# Substitutions in an antibody Fv against mannose-6-phosphate isomerase

The target is mannose-6-phosphate isomerase from Paenibacillus, possibly a single domain of it.

Target sequence: MNECLRPVMDWLDEHMGRSLHIRKAEQGDTDEVRLKLEHTDIRDDRSHALDDYTGGPVLILQGEGRVIQPGGTELNLPGNAFLIPVENIMQARIDGQTITVETGRARYDITES

Starting Fv, numbered sequentially along each chain: VH: EVQLVQSGPELKKPGASVKVSCKASGYTFTDYLMNWVRQAPGQGLEWMGWINTDFGDPTYADDFKGRFVFSLDTSVSTAYLQISSLKAEDTAVYYCERYGAGSNWGQGTLVTVSS VL: DIQVTQSPSSLSASVGDRVTITCITSTDISFGVNWYQQKPGKVPKLLISGYDRLKPGVPSRFSGSGSGTDFTLTISSLQPEDVATYYCLQKLKYPWTFGQGTKVEIK

All complexes here were modeled, so the structures and binding outcomes are predictions rather than measurements.

## Round 1: heavy-chain Leu33→Phe + Phe55→Ala

Heavy-chain Leu33, in CDR-H1, rested against target Gly17, while Phe55, in CDR-H2, lay against target Glu64. Computed against the starting design, our first baseline, the pair was strongly negative for binding.

The model could not place this variant reliably, leaving no contacts to interpret. Crowding at position 33 or lost packing at 55 could have been responsible. Neither substitution was kept.

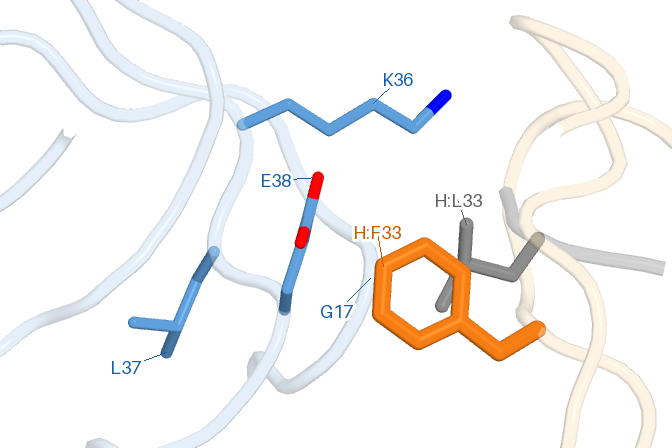
Heavy-chain Leu33→Phe near target Gly17, Lys36 and Glu38, with the old side chain gray, the new one orange and target residues blue. Throughout, dashed lines are the polar contacts of just the one model drawn; a bond that most other predictions lack is treated as absent in the text.

## Round 2: heavy-chain Asp57→Thr + light-chain Leu92→Ala

Let's talk about heavy-chain Asp57, which sat close to the like charge of target Glu64, and light-chain Leu92, which packed against target Asp41. Replacing both was predicted to help binding greatly, and this became the baseline.

Thr57 touched Glu64 and hydrogen-bonded to it, while the backbone of Ala92 bonded to target His39. Trading repulsion for a hydrogen bond is an appealing explanation, but less greasy bulk beside Asp41 may also have helped.

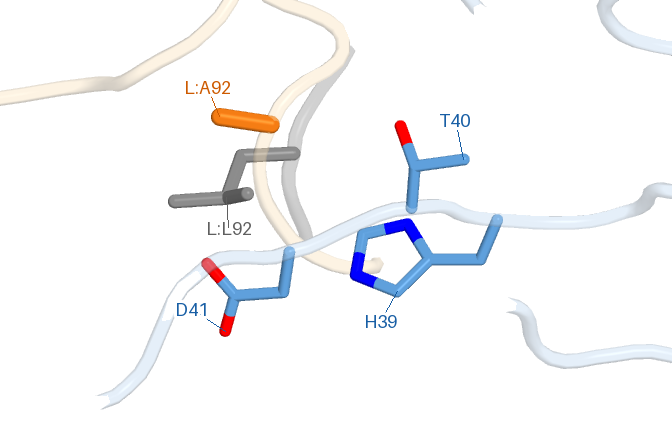
Light-chain Leu92→Ala beside target His39, Thr40 and Asp41.

## Round 3: heavy-chain Leu33→Asp + Asn52→Gly

In the new baseline, heavy-chain Leu33 shared a backbone hydrogen bond with target Gly17 and packed against Gly17, Lys36 and Glu38. Heavy-chain Asn52 touched Lys36 and hydrogen-bonded to Glu38. The pair's predicted effect on binding was severely detrimental.

No trustworthy binding arrangement emerged, and the baseline stayed. Aspartate may have been unwelcome near Glu38, and glycine has no side chain to replace asparagine's bond, but their effects could not be separated.

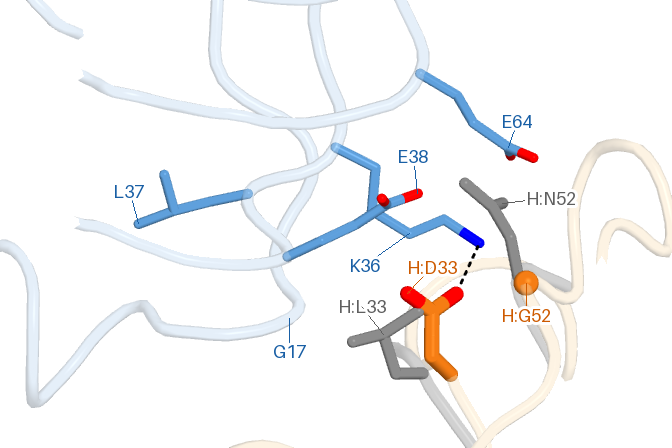
Heavy-chain Leu33→Asp + Asn52→Gly among target Gly17, Lys36, Glu38 and Glu64.

## Round 4: light-chain Gly32→Lys

Light-chain Gly32, in CDR-L1, had no consistent contact with the target. With lysine there, predicted affinity went sharply down, and the substitution was dropped.

Lys32 hydrogen-bonded to the backbone of target Thr40. However, neighboring Phe31 came away from target Thr40 and Asp41, and heavy-chain Asn52 lost its bond to target Glu38. Fitting in a long side chain may have shifted this baseline's interface.

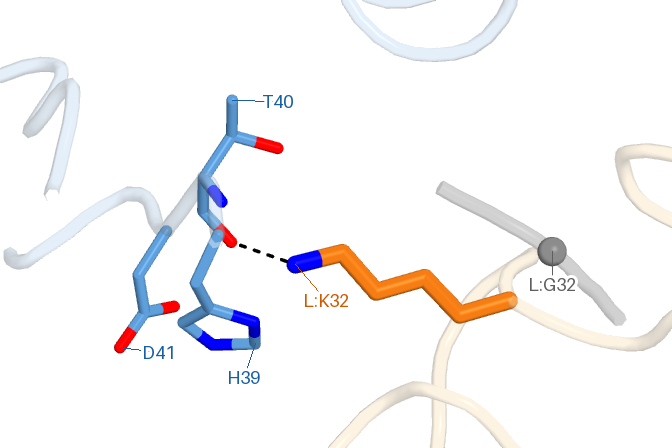
Light-chain Gly32→Lys beside target His39, Thr40 and Asp41.

## Round 5: light-chain Phe31→Arg

Light-chain Phe31 lay across target Met9, in a helix, and the strand residues Thr40, Asp41 and Ile42. Predicted affinity after the substitution was greatly reduced, so phenylalanine stayed.

Arg31 hydrogen-bonded to Thr40 and its backbone but gave up the ring's packing. Heavy-chain Leu33 also lost its backbone bond to target Gly17, and heavy-chain Asp54 its salt bridge to target Arg34. Polar bonds were probably a poor exchange for covering a partly hydrophobic patch.

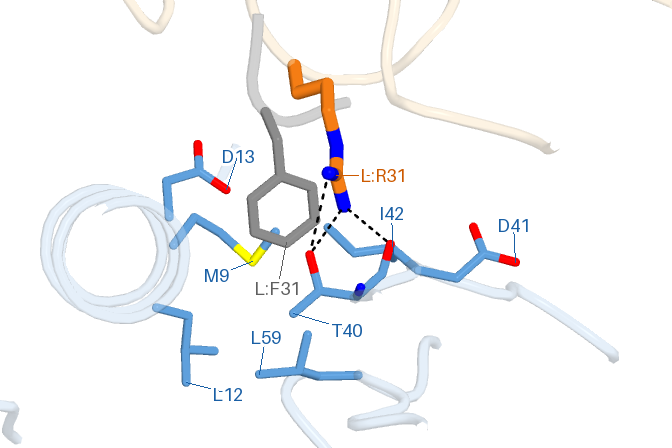
Light-chain Phe31→Arg among target Met9, Thr40, Asp41 and Ile42.

## Round 6: heavy-chain Tyr99→Phe

Heavy-chain Tyr99, in CDR-H3, leaned on Met16 in a target loop. Computed against the baseline, removing its hydroxyl was positive for binding, and Phe99 was carried forward.

The ring still met Met16, now joined by light-chain Lys91. Light-chain Phe31 reached target Asp13 and heavy-chain Asp31 reached target Ser113, though heavy-chain Thr57 packed less on target Glu64. The hydroxyl had made no hydrogen bond to the target, so a purely nonpolar ring probably suited methionine better.

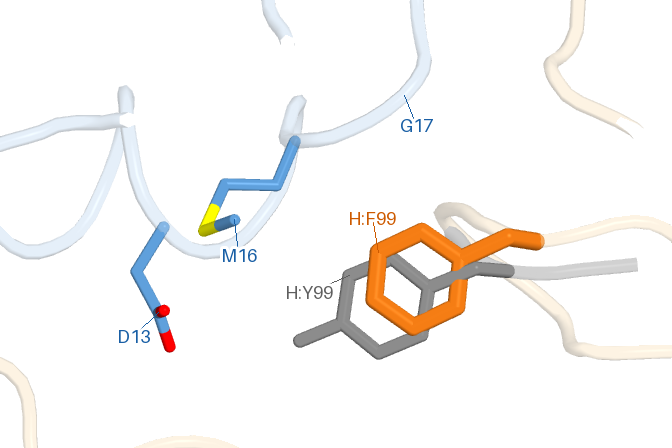
Heavy-chain Tyr99→Phe near target Asp13, Met16 and Gly17.

## Round 7: light-chain Gly32→Lys

Light-chain Gly32 still lacked a lasting target contact, and lysine was tried again with heavy-chain Phe99 in place. It was predicted to make little difference to binding, and glycine stayed.

Lys32 hydrogen-bonded to target Thr40 and its backbone, and light-chain Tyr94 to the backbone of target Glu38. Light-chain Phe31 again left Thr40 and Asp41, and light-chain Asp52 lost its salt bridge to target Arg6. Gains and losses may have canceled. The contrast with round 4 suggests that a substitution's cost depends on its background.

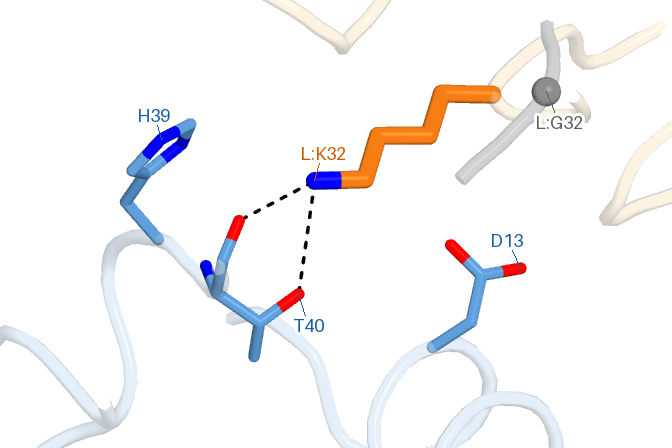
Light-chain Gly32→Lys near target Asp13, His39 and Thr40.

## Round 8: light-chain Lys55→Arg + Tyr94→Lys

Light-chain Lys55, in CDR-L2, formed a salt bridge with target Glu14, while Tyr94, in CDR-L3, had no stable partner on the target. Their combined effect on predicted binding was favorable, and both substitutions entered the baseline.

Arg55 kept the bridge and Lys94 found no regular contact, while light-chain Ser49 lost a hydrogen bond to Glu14. These contacts do not explain the gain. Arginine may pair better with glutamate, or extra positive charge may suit this acidic surface.

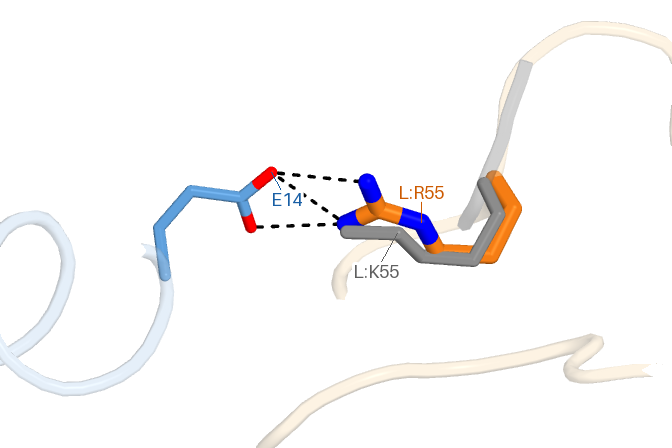
Light-chain Lys55→Arg beside target Glu14.

## Round 9: heavy-chain Asn52→Asp + light-chain Ser30→Lys

Heavy-chain Asn52 touched target Lys36 and hydrogen-bonded to Glu38, whereas light-chain Ser30 only grazed target Asp41 and Ile42. Predicted affinity went down with this pair, and neither was kept.

Both formed salt bridges: Asp52 with Lys36, and Lys30 with Asp41 while also touching Ile42. But Asp52 lost the bond to Glu38 and put a negative charge near both Glu38 and target Glu64. That repulsion may have outweighed the new bridges.

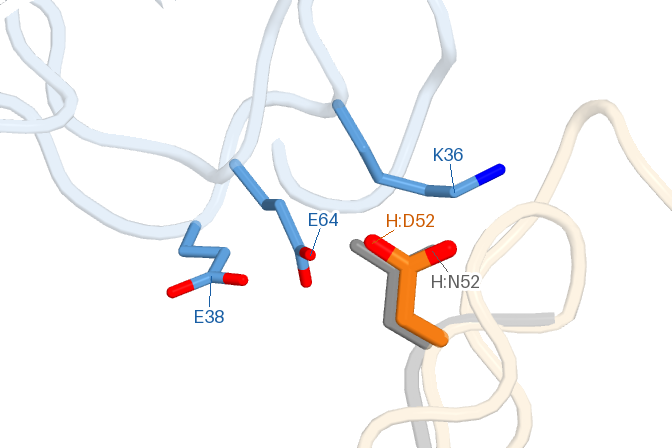
Heavy-chain Asn52→Asp among target Lys36, Glu38 and Glu64.

## Round 10: light-chain Arg53→His

Light-chain Arg53, in CDR-L2, formed salt bridges with Asp10, Asp13 and Glu14 on the target helix and packed against Asp13. Modeled affinity after the substitution was reduced, so arginine stayed.

His53 managed only a hydrogen bond to Glu14, which light-chain Ser49 also bonded again. Shorter and mostly uncharged, histidine probably could not satisfy the whole acidic cluster.

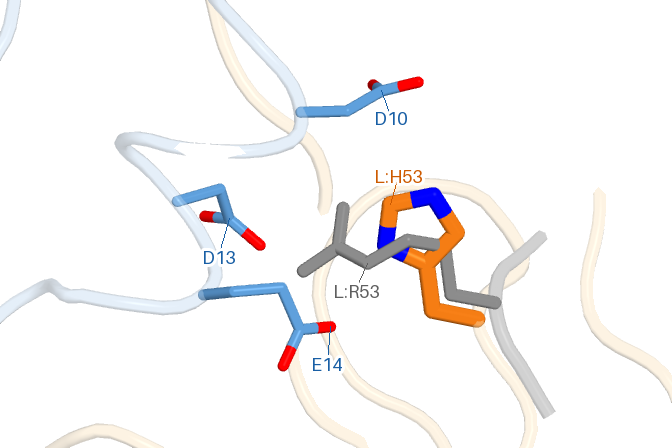
Light-chain Arg53→His facing target Asp10, Asp13 and Glu14.

## Round 11: light-chain Ser30→Lys + Lys91→Tyr

Light-chain Ser30 brushed target Asp41 and Ile42, while Lys91, in CDR-L3, formed a salt bridge with target Asp13 and touched Met16. Computed against the baseline, the pair was about flat for binding and was not adopted.

Lys30 found no lasting partner this time. Tyr91 hydrogen-bonded to Asp13 and packed on both Asp13 and Met16, perhaps covering lysine's two roles. Heavy-chain Ala101 lost its backbone bond to target Glu14, and light-chain Phe31 left target Thr40 and Asp41, without an evident net cost.

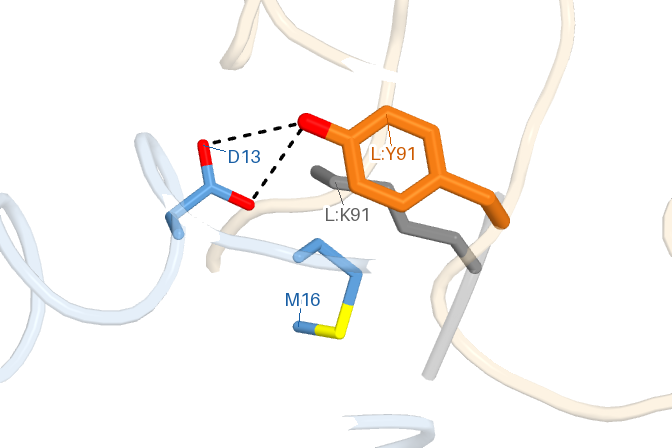
Light-chain Lys91→Tyr beside target Asp13 and Met16.

## Round 12: heavy-chain Asn52→Asp + light-chain Phe31→Arg

Consider two earlier substitutions together. Heavy-chain Asn52 contacted target Lys36 and Glu38, and light-chain Phe31 now covered target Met9, Asp13, Thr40 and Asp41. The combination was predicted to hurt binding and was set aside.

Asp52 still touched Lys36 but again faced the negative Glu38 and Glu64. Arg31 lay against target Met1, Met9 and Asp13, forming a salt bridge with Asp10 close to the positive Arg6. Either repulsion could have contributed, and a new bridge from light-chain Lys94 to Glu38 did not rescue the design.

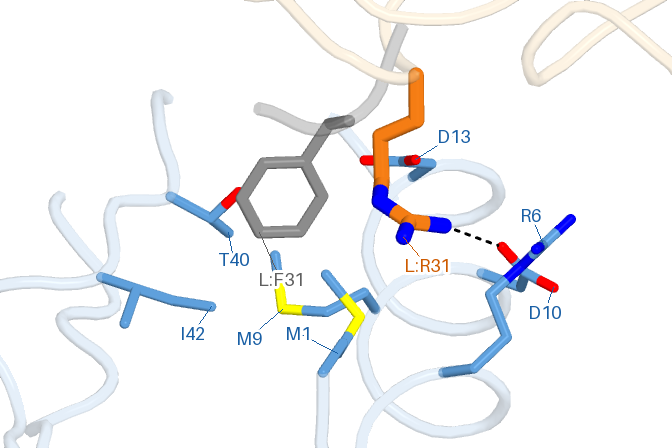
Light-chain Phe31→Arg among target Met1, Arg6, Met9, Asp10 and Asp13.

## Round 13: light-chain Ser49→Pro

Light-chain Ser49, a framework residue, made only glancing contact with target Asp13 and Glu14. The predicted effect of proline on binding was detrimental, and serine stayed.

Pro49 just grazed Asp13. Nearby, light-chain Asp52 lost its bridge to target Arg6 and Arg53 its packing on Asp13, while heavy-chain Ala101 lost its bond to Glu14. Proline restricts the backbone and may have distorted CDR-L2, which faces the target helix.

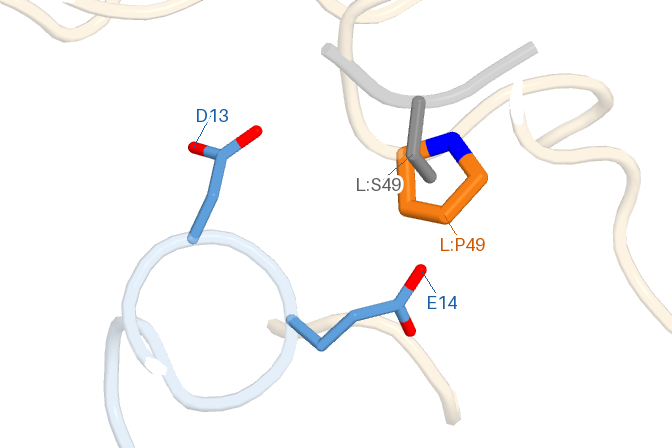
Light-chain Ser49→Pro near target Asp13 and Glu14.

## Round 14: light-chain Phe31→Lys

Light-chain Phe31 spanned target Met9 and Asp13 on the helix and Thr40 and Asp41 on the strand. Predicted affinity dropped with lysine, leaving the baseline unchanged.

Lys31 touched only helix residues, forming a salt bridge with target Asp10 near the like-charged Arg6. Light-chain Asp52 lost its own bridge to Arg6, and light-chain Lys91 left target Met16. As with arginine, a flexible charged side chain seemed a poor replacement for the ring.

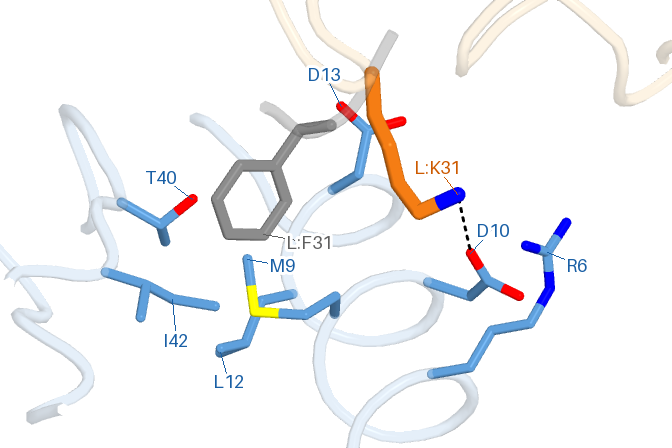
Light-chain Phe31→Lys among target Arg6, Met9, Asp10 and Asp13.

## Round 15: light-chain Lys91→Gly

Light-chain Lys91 paired its charge with target Asp13 and rested against Met16. Predicted affinity after the substitution was reduced, and lysine was retained.

Gly91 lost both contacts and merely skimmed target His39. Light-chain Ser49 picked up a hydrogen bond to Asp13, apparently too little to compensate. Together with tyrosine in round 11, this suggests that the position needs a side chain able to engage both Asp13 and Met16.

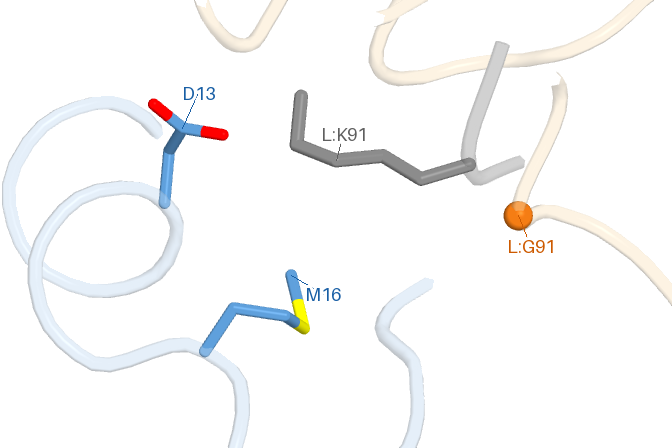
Light-chain Lys91→Gly near target Asp13 and Met16.

## Round 16: heavy-chain Asn52→Gln + light-chain Phe31→Leu

Heavy-chain Asn52 touched target Lys36 and bonded to Glu38, while light-chain Phe31 covered target Met9, Asp13, Thr40 and Asp41. Computed against the baseline, these conservative substitutions were strongly negative for binding and were not kept.

Gln52 preserved asparagine's contacts and added packing on Glu38, while Leu31 reached only Met9 and Thr40. Heavy-chain Phe55 left target Gly65, and light-chain Lys91 left target Met16. Leucine may have been too small or glutamine too long, though these modest changes hardly explain so large a drop.

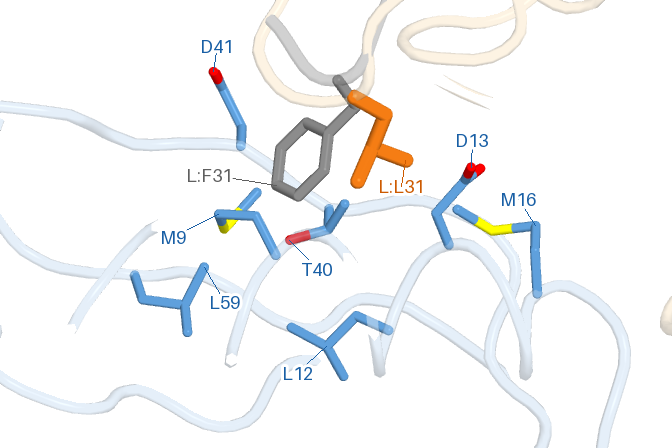
Light-chain Phe31→Leu among target Met9, Asp13, Thr40 and Asp41.

## The best design and what the target wants

The round 8 design finished best, with a confidently modeled interface and far better predicted binding than the start. It carried heavy-chain Asp57→Thr + Tyr99→Phe and light-chain Lys55→Arg + Leu92→Ala + Tyr94→Lys.

Final Fv: VH: EVQLVQSGPELKKPGASVKVSCKASGYTFTDYLMNWVRQAPGQGLEWMGWINTDFGTPTYADDFKGRFVFSLDTSVSTAYLQISSLKAEDTAVYYCERFGAGSNWGQGTLVTVSS VL: DIQVTQSPSSLSASVGDRVTITCITSTDISFGVNWYQQKPGKVPKLLISGYDRLRPGVPSRFSGSGSGTDFTLTISSLQPEDVATYYCLQKAKKPWTFGQGTKVEIK

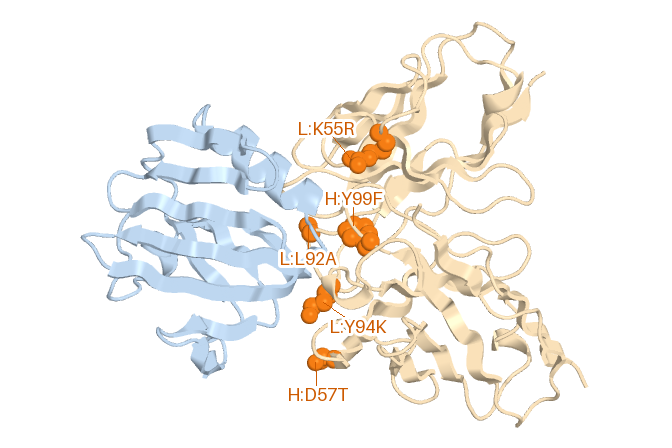
The whole final complex, with the target pale blue, the binder pale orange and side chains that differ from the start as orange spheres.

The predictions favor long, positive side chains against the target's acidic helix: light-chain Arg53 across Asp10, Asp13 and Glu14, Arg55 at Glu14, and Lys91 at Asp13, where tyrosine may also serve. They favor phenylalanine beside both interface methionines, with light-chain Phe31 on target Met9 and heavy-chain Phe99 on target Met16.

Near target Lys36, Glu38 and Glu64, the favored designs used neutral, polar heavy-chain Asn52 and Thr57. They kept heavy-chain Leu33 against target Gly17 and Phe55 against Glu64, and had a small light-chain Ala92 beside target His39. These preferences are less certain because each position changed only alongside another.

The predictions argue against acidic residues near target Glu38 and Glu64 and, in the light chain, against charge at 31, lysine at 32, proline at 49, histidine at 53 and glycine at 91. A new salt bridge was not enough when it came with a like-charged neighbor or cost the packing of a well-placed ring.